The target is the HicB-like antitoxin of toxin-antitoxin system domain-containing protein from the Patescibacteria group, possibly a single domain of it.

Target sequence: MKKKYLIKTIHGEFYALIWFDKRDKVYFVSIPTFPGVITEARSLAEAKKYAGEVIELQCLAALDEKKIIVDDTKHVHGKFARSGTFSLVI

Starting binder sequence: EPVRIDFAISPLLPVGAVVELALAGEDAAEAGVVVSVRRLGDWIRVRVRDAARPDEPPDTFYLRVDRVRRLAAAGAASRPRFRRLPR

All structures and binding outcomes here are computed, not measured.

What happens when the binder's Arg45, on strand 3, changes to Tyr and its loop residue Leu85 to Met?

Result: The variant ranks worse. Met85 keeps the contact with target Trp19 and reaches Lys2, while position 45 stays at the fringe, near target Gln58. These contacts do not explain the decline.

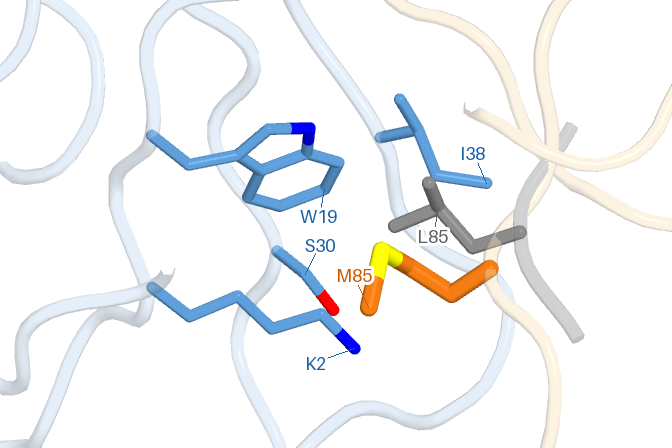
Leu85 to Met, with the old side chain gray, the new one orange, and target Lys2, Trp19, Ser30 and Ile38 blue. In every panel, a dashed line is a polar contact in that particular model; only those that persist from model to model count as bonds in the text.

Does Thr60 to Ala, on the binder's strand 4, make a difference?

Result: The ranking is essentially unchanged, so the starting binder remains the working design. Alanine preserves the backbone hydrogen bonds to target Gly36 and Ile38 and still rests against Val37. This position seems to contribute mainly through its backbone.

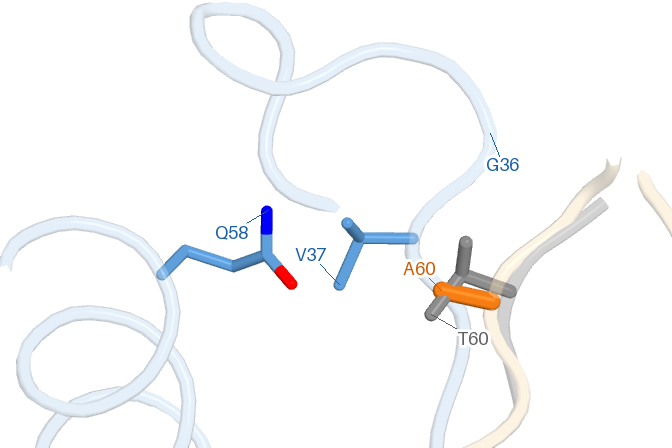
Thr60 to Ala, beside target Gly36, Val37 and Gln58.

How do Leu85 to Tyr and Arg87 to Tyr fare in the binder's tail?

Result: The modelled interface deteriorates. Tyr85 hydrogen-bonds to target Lys2 and spreads over Leu17, Trp19 and Ser30, while Tyr87 meets Pro35. Despite touching more of the target, the pair is not kept.

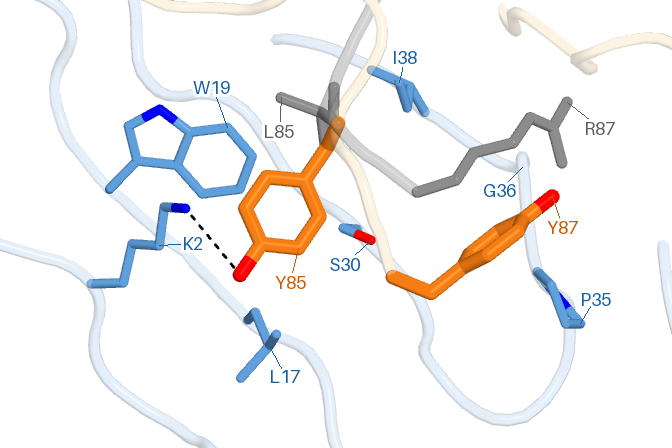
Leu85 to Tyr and Arg87 to Tyr, with target Lys2, Leu17, Trp19, Ser30 and Pro35.

What about Pro11 to Asn in helix 1, with Arg83 to Ser on strand 5?

Result: The variant is predicted to bind more tightly and becomes the working design. Ser83 replaces arginine's salt bridge to target Asp24 with a hydrogen bond and still touches Phe28. A small polar residue may fit this spot more easily, though Asn11, which has no steady target contact, could help through the fold.

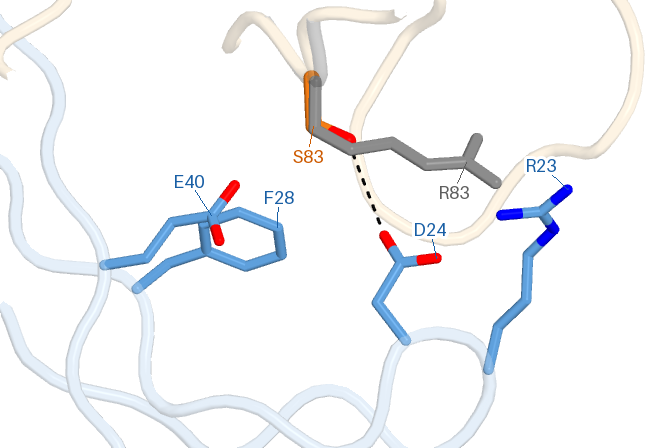
Arg83 to Ser, near target Arg23, Asp24 and Phe28.

What follows from Gly25 to Val in a binder loop and Asp59 to Val on strand 4?

Result: The pair is predicted to destabilize the complex greatly. Position 25 loses the backbone hydrogen bond it makes to target Asp21 in the working design, and binder Ala24 leaves target Phe28. Val59 only grazes the target. The loop may need a backbone shape that glycine adopts more readily than valine.

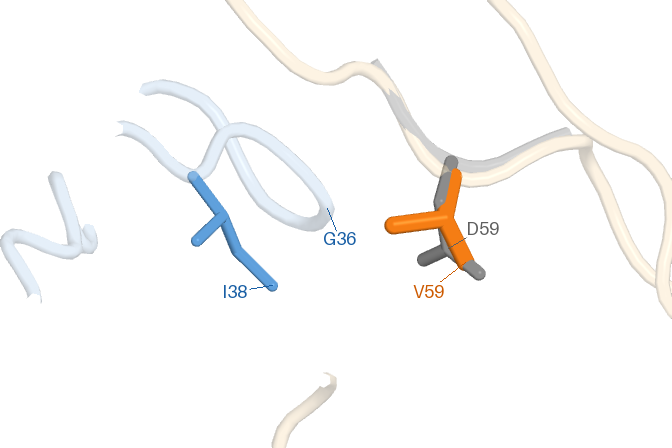
Asp59 to Val, beside target Gly36 and Ile38.

How does the binder respond to Glu26 to Asn in the same loop and Arg81 to Gly on strand 5?

Result: It ranks far worse. Asn26 gains a backbone hydrogen bond to target Arg23, and Gly81 removes a positive charge near that arginine. Both sound helpful, but binder Ala24 again loses target Phe28. A shifted loop or a strand loosened by glycine could be responsible.

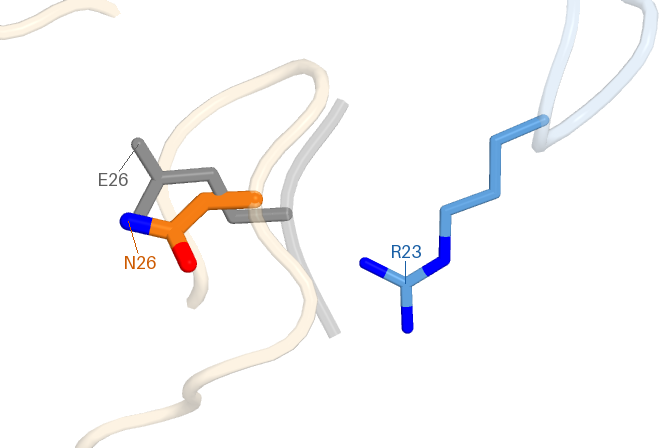
Glu26 to Asn, next to target Arg23.

What does Ser83 to Trp do on its own?

Result: Predicted binding is much weaker. Trp83 lies against target Arg23, Asp24 and Phe28 and still hydrogen-bonds to Asp24. However, binder Ala24 loses target Phe28, and binder Gly25 loses its bond to target Asp21. The bulky ring probably crowds out this loop.

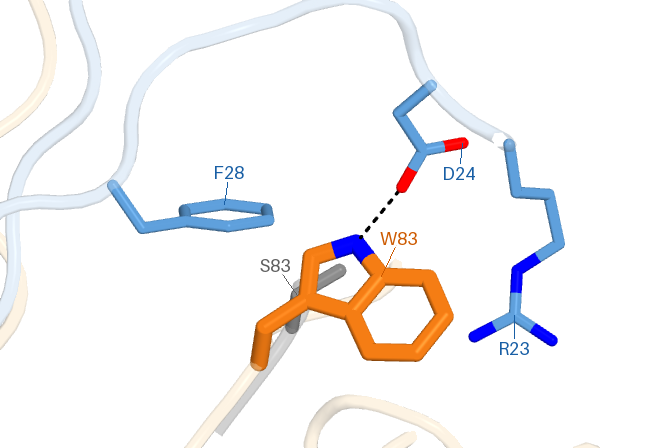
Ser83 to Trp, with target Arg23, Asp24 and Phe28.

Suppose the binder takes Phe61 to Glu on strand 4, along with Leu85 to Asn?

Result: The modelled interface deteriorates. Glu61 still touches target Ile38 but brings negative charge close to Glu40, and Asn85 only brushes Trp19 and Ser30, where leucine sat firmly. Binder Gly25 and Ser83 also lose hydrogen bonds. Repulsion and looser packing are both plausible causes.

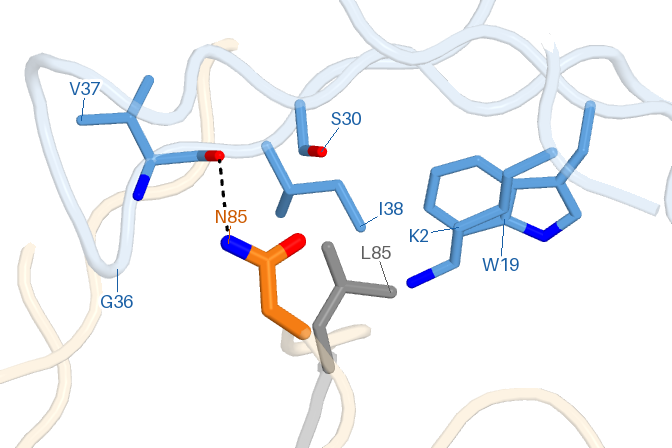
Leu85 to Asn, among target Trp19, Ser30, Gly36, Val37 and Ile38.

Where do the loop edits Asp27 to Ala and Leu85 to Glu leave the design?

Result: It ranks about the same, and neither edit is kept. Ala27 gives up a salt bridge to target Arg23, while Glu85 forms one with Lys2, hydrogen-bonds to Ser30 and stays against Trp19. The effects may cancel, or both may be small.

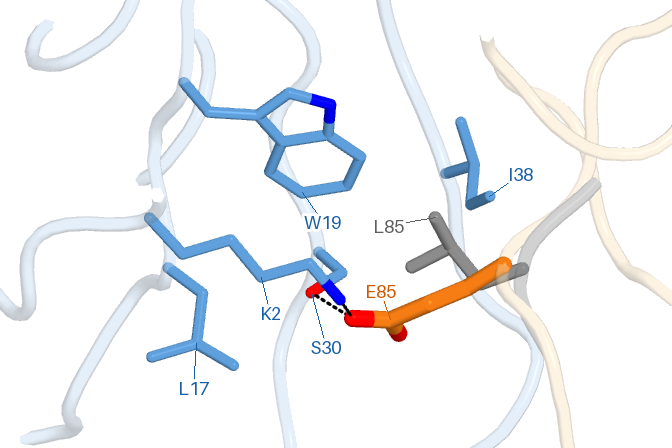
Leu85 to Glu, with target Lys2, Trp19 and Ser30.

What comes of Asp27 to Tyr together with Trp43 to Phe on strand 3?

Result: The variant is predicted to bind more weakly. Tyr27 trades the salt bridge for simple contact with target Arg23. Phe43 covers the same patch of target helix, Tyr50, Glu53, Val54 and Leu57, but lacks tryptophan's ring NH for bonding to Glu53. Either lost polar interaction could matter.

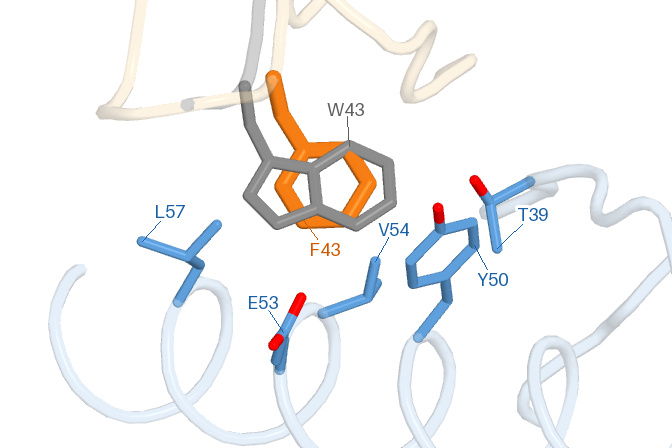
Trp43 to Phe, against target Tyr50, Glu53, Val54 and Leu57.

How do two strand 4 edits, Asp59 to Ser and Tyr62 to Val, turn out?

Result: The variant ranks far worse, and its placement on the target is too uncertain to describe. Asp59 is peripheral in the working design, whereas Tyr62 nestles among target Val37, Val54, Leu57 and Gln58. Losing that ring is the likelier cause.

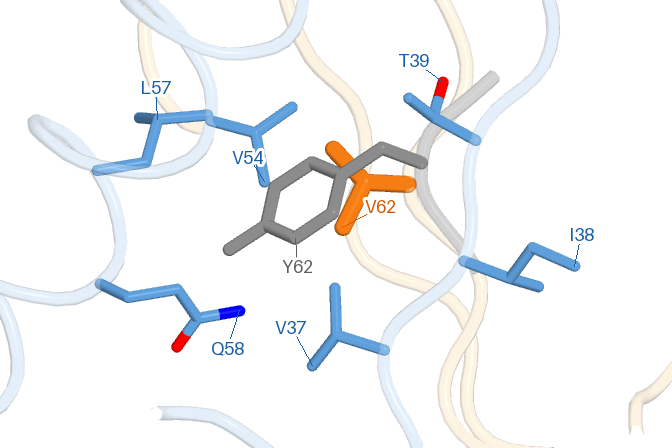
Tyr62 to Val, with target Val37, Ile38, Thr39, Val54, Leu57 and Gln58.

And Ser83 to Asp, by itself?

Result: This edit is predicted to destabilize the complex. The contact with target Phe28 survives, but the hydrogen bond to target Asp24 gives way to neighbouring negative charges, which probably repel.

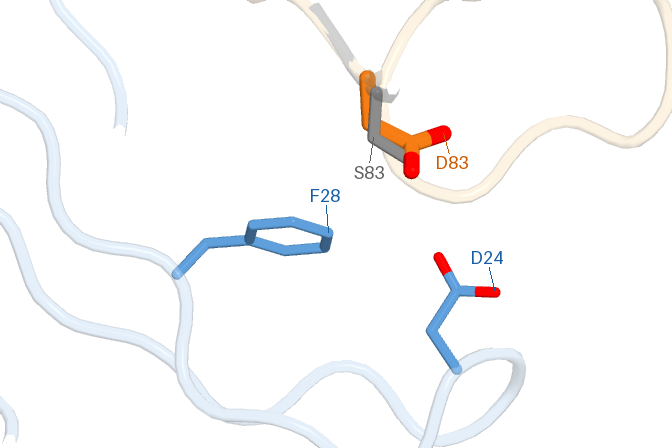
Ser83 to Asp, beside target Asp24 and Phe28.

What is the effect of Phe61 to Ile combined with Leu85 to Ala?

Result: The modelled interface improves, and both edits join the working design. Ile61 touches target Ile38 more lightly, while Ala85 moves from target Trp19 and Ser30 to Gly36 and Ile38. Binder Pro86 takes over at Trp19 and binder Trp43 reaches target Thr39, although Ser83 loses its hydrogen bond. The smaller side chains may together let the tail settle closer.

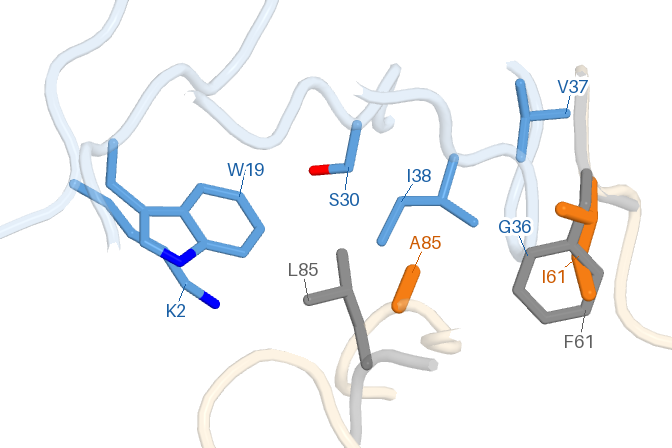
Leu85 to Ala and Phe61 to Ile, with target Trp19, Ser30, Gly36 and Ile38.

What if Ile61 goes to Ala and its neighbour Tyr62 to Phe?

Result: The ranking becomes far worse. Phe62 keeps tyrosine's packing and backbone bonds but has no hydroxyl to bond with target Gln58, and binder Trp43 slips off target Thr39. The hydroxyl may be important, though Ala61, still skimming target Ile38, could also weaken the strand.

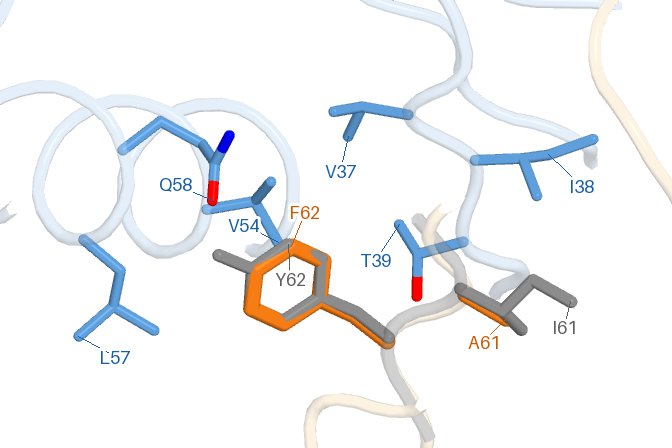
Tyr62 to Phe and Ile61 to Ala, with target Val37, Ile38, Val54, Leu57 and Gln58.

How does the single loop edit Ala24 to Pro play out?

Result: It is predicted to stabilize the complex and is carried forward. Pro24 touches target Trp19 as well as Phe28, and binder Gly25 gains a backbone hydrogen bond to target Asp24. Proline's ring likely suits these aromatic faces while steadying the loop.

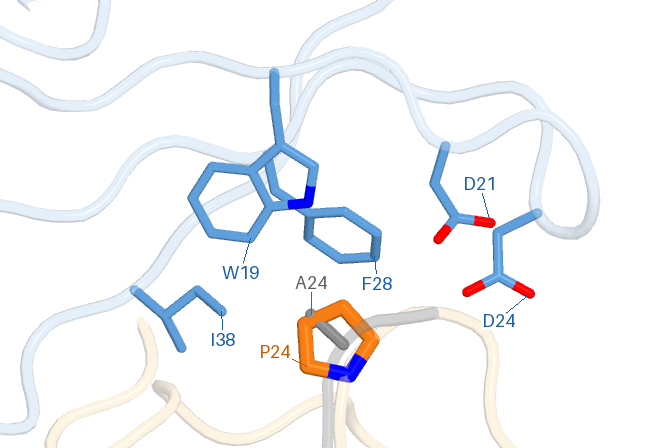
Ala24 to Pro, near target Trp19, Asp24 and Phe28.

What about Leu40 to Phe on strand 2, with Arg45 to Lys?

Result: The ranking hardly moves, so the working design stands. Phe40 meets target Leu57 as leucine does, and Lys45 remains a flexible, positive residue in slight contact with target Gln58 and Ala61.

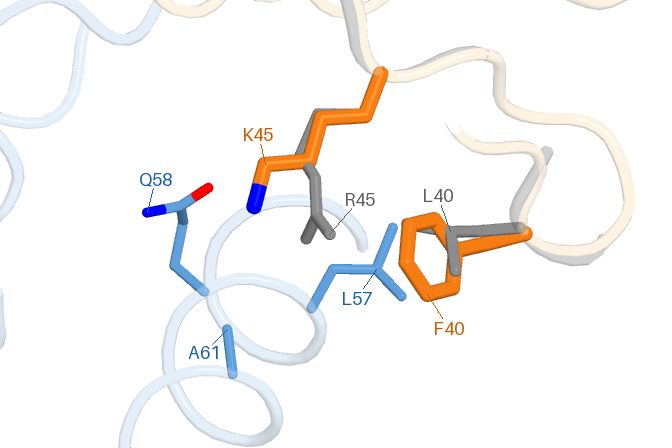
Arg45 to Lys and Leu40 to Phe, with target Leu57, Gln58 and Ala61.

At the same positions, how do Leu40 to Ile and Arg45 to Tyr compare?

Result: This variant is predicted to bind much more weakly. Ile40 still meets target Leu57 and Tyr45 grazes Gln58, so the contacts offer little explanation. Both variants containing Tyr45 rank worse, which casts suspicion on it, but neither isolates it.

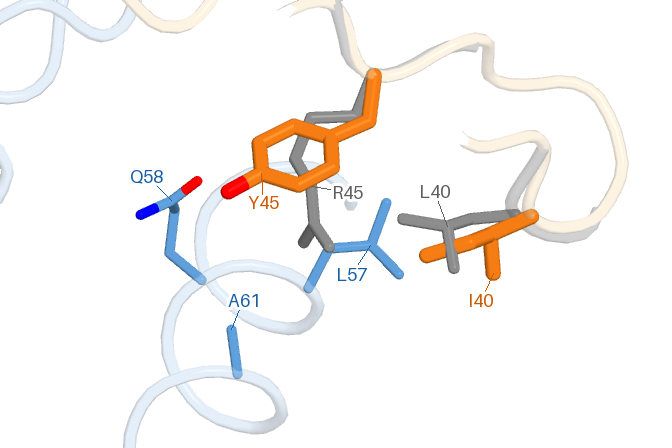
Leu40 to Ile and Arg45 to Tyr, with target Leu57, Gln58 and Ala61.

What happens with Asp59 to Pro and, in the tail, Pro86 to Ile?

Result: The design ranks worse. Pro59 stays marginal beside target Gly36, while Ile86 leaves target Trp19 and only brushes Lys2. The lost ring contact may be the cost, or proline may distort strand 4.

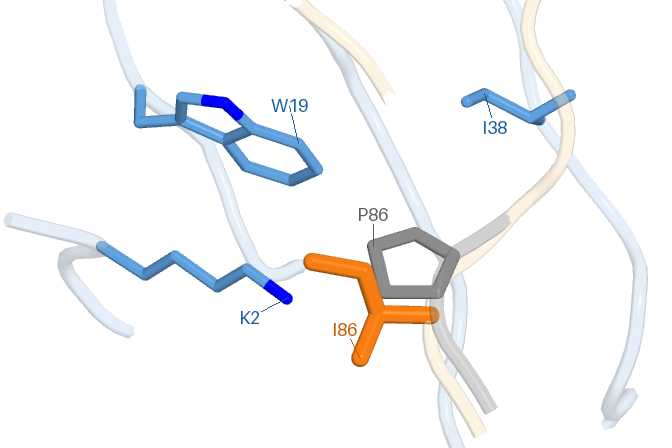
Pro86 to Ile, near target Lys2, Trp19 and Ile38.

What does Tyr62 to Ile do alone?

Result: The modelled interface deteriorates sharply. The backbone bonds to target Ile38 and Thr39 persist, but Ile62 loses contact with Val37 and Leu57 and cannot hydrogen-bond to Gln58. Backbone pairing evidently does not make up for the missing tyrosine side chain.

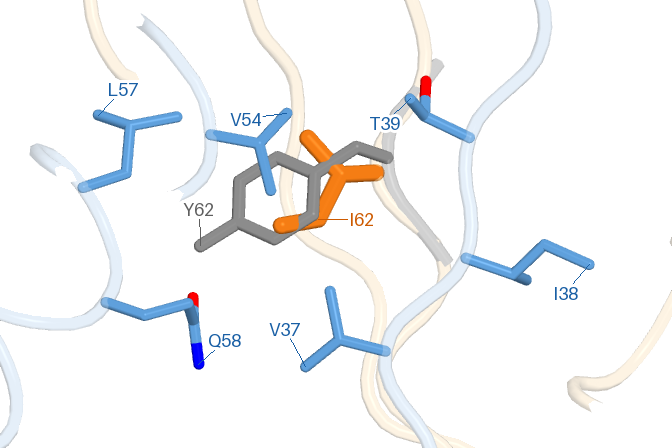
Tyr62 to Ile, with target Val37, Ile38, Thr39, Val54, Leu57 and Gln58.

The best design carries Pro11 to Asn, Ala24 to Pro, Phe61 to Ile, Arg83 to Ser and Leu85 to Ala. It ranks far better than the start, and its interface is predicted with confidence.

Final binder sequence: EPVRIDFAISNLLPVGAVVELALPGEDAAEAGVVVSVRRLGDWIRVRVRDAARPDEPPDTIYLRVDRVRRLAAAGAASRPRFSRAPR

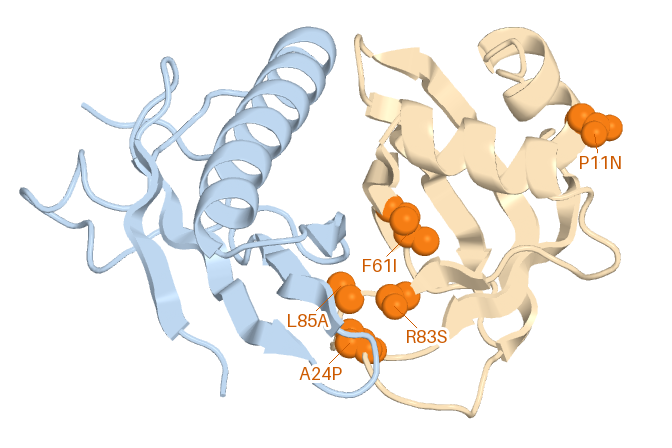
The whole final complex, with the target pale blue, the binder pale orange and the side chains that differ from the start as orange spheres.

What, then, does this target want? The predictions favor a binder strand whose backbone, at positions 60 and 62, pairs with target Gly36, Ile38 and Thr39. Position 60 accepts threonine or alanine, but 62 calls for tyrosine, whose ring meets the target's hydrophobic residues and whose hydroxyl reaches Gln58. Binder Trp43 and leucine or phenylalanine at 40 cover the adjoining target helix. Binder Asp27, Arg64 and Arg67 supply salt bridges to target Arg23, Glu53 and Glu40, though the first may be replaceable and the others are untested.

Around target Trp19 and Phe28, the models prefer compact binder residues: Pro24 followed by Gly25, Ser83, and Pro86 preceded by Ala85, the last of these in combination with Ile61. They argue against replacing Tyr62, against bulk or negative charge at 83, and against edits that pull position 24 off target Phe28. Less certainly, since they appear only in pairs of edits, glutamate at 61 and tyrosine at 45 are also best avoided.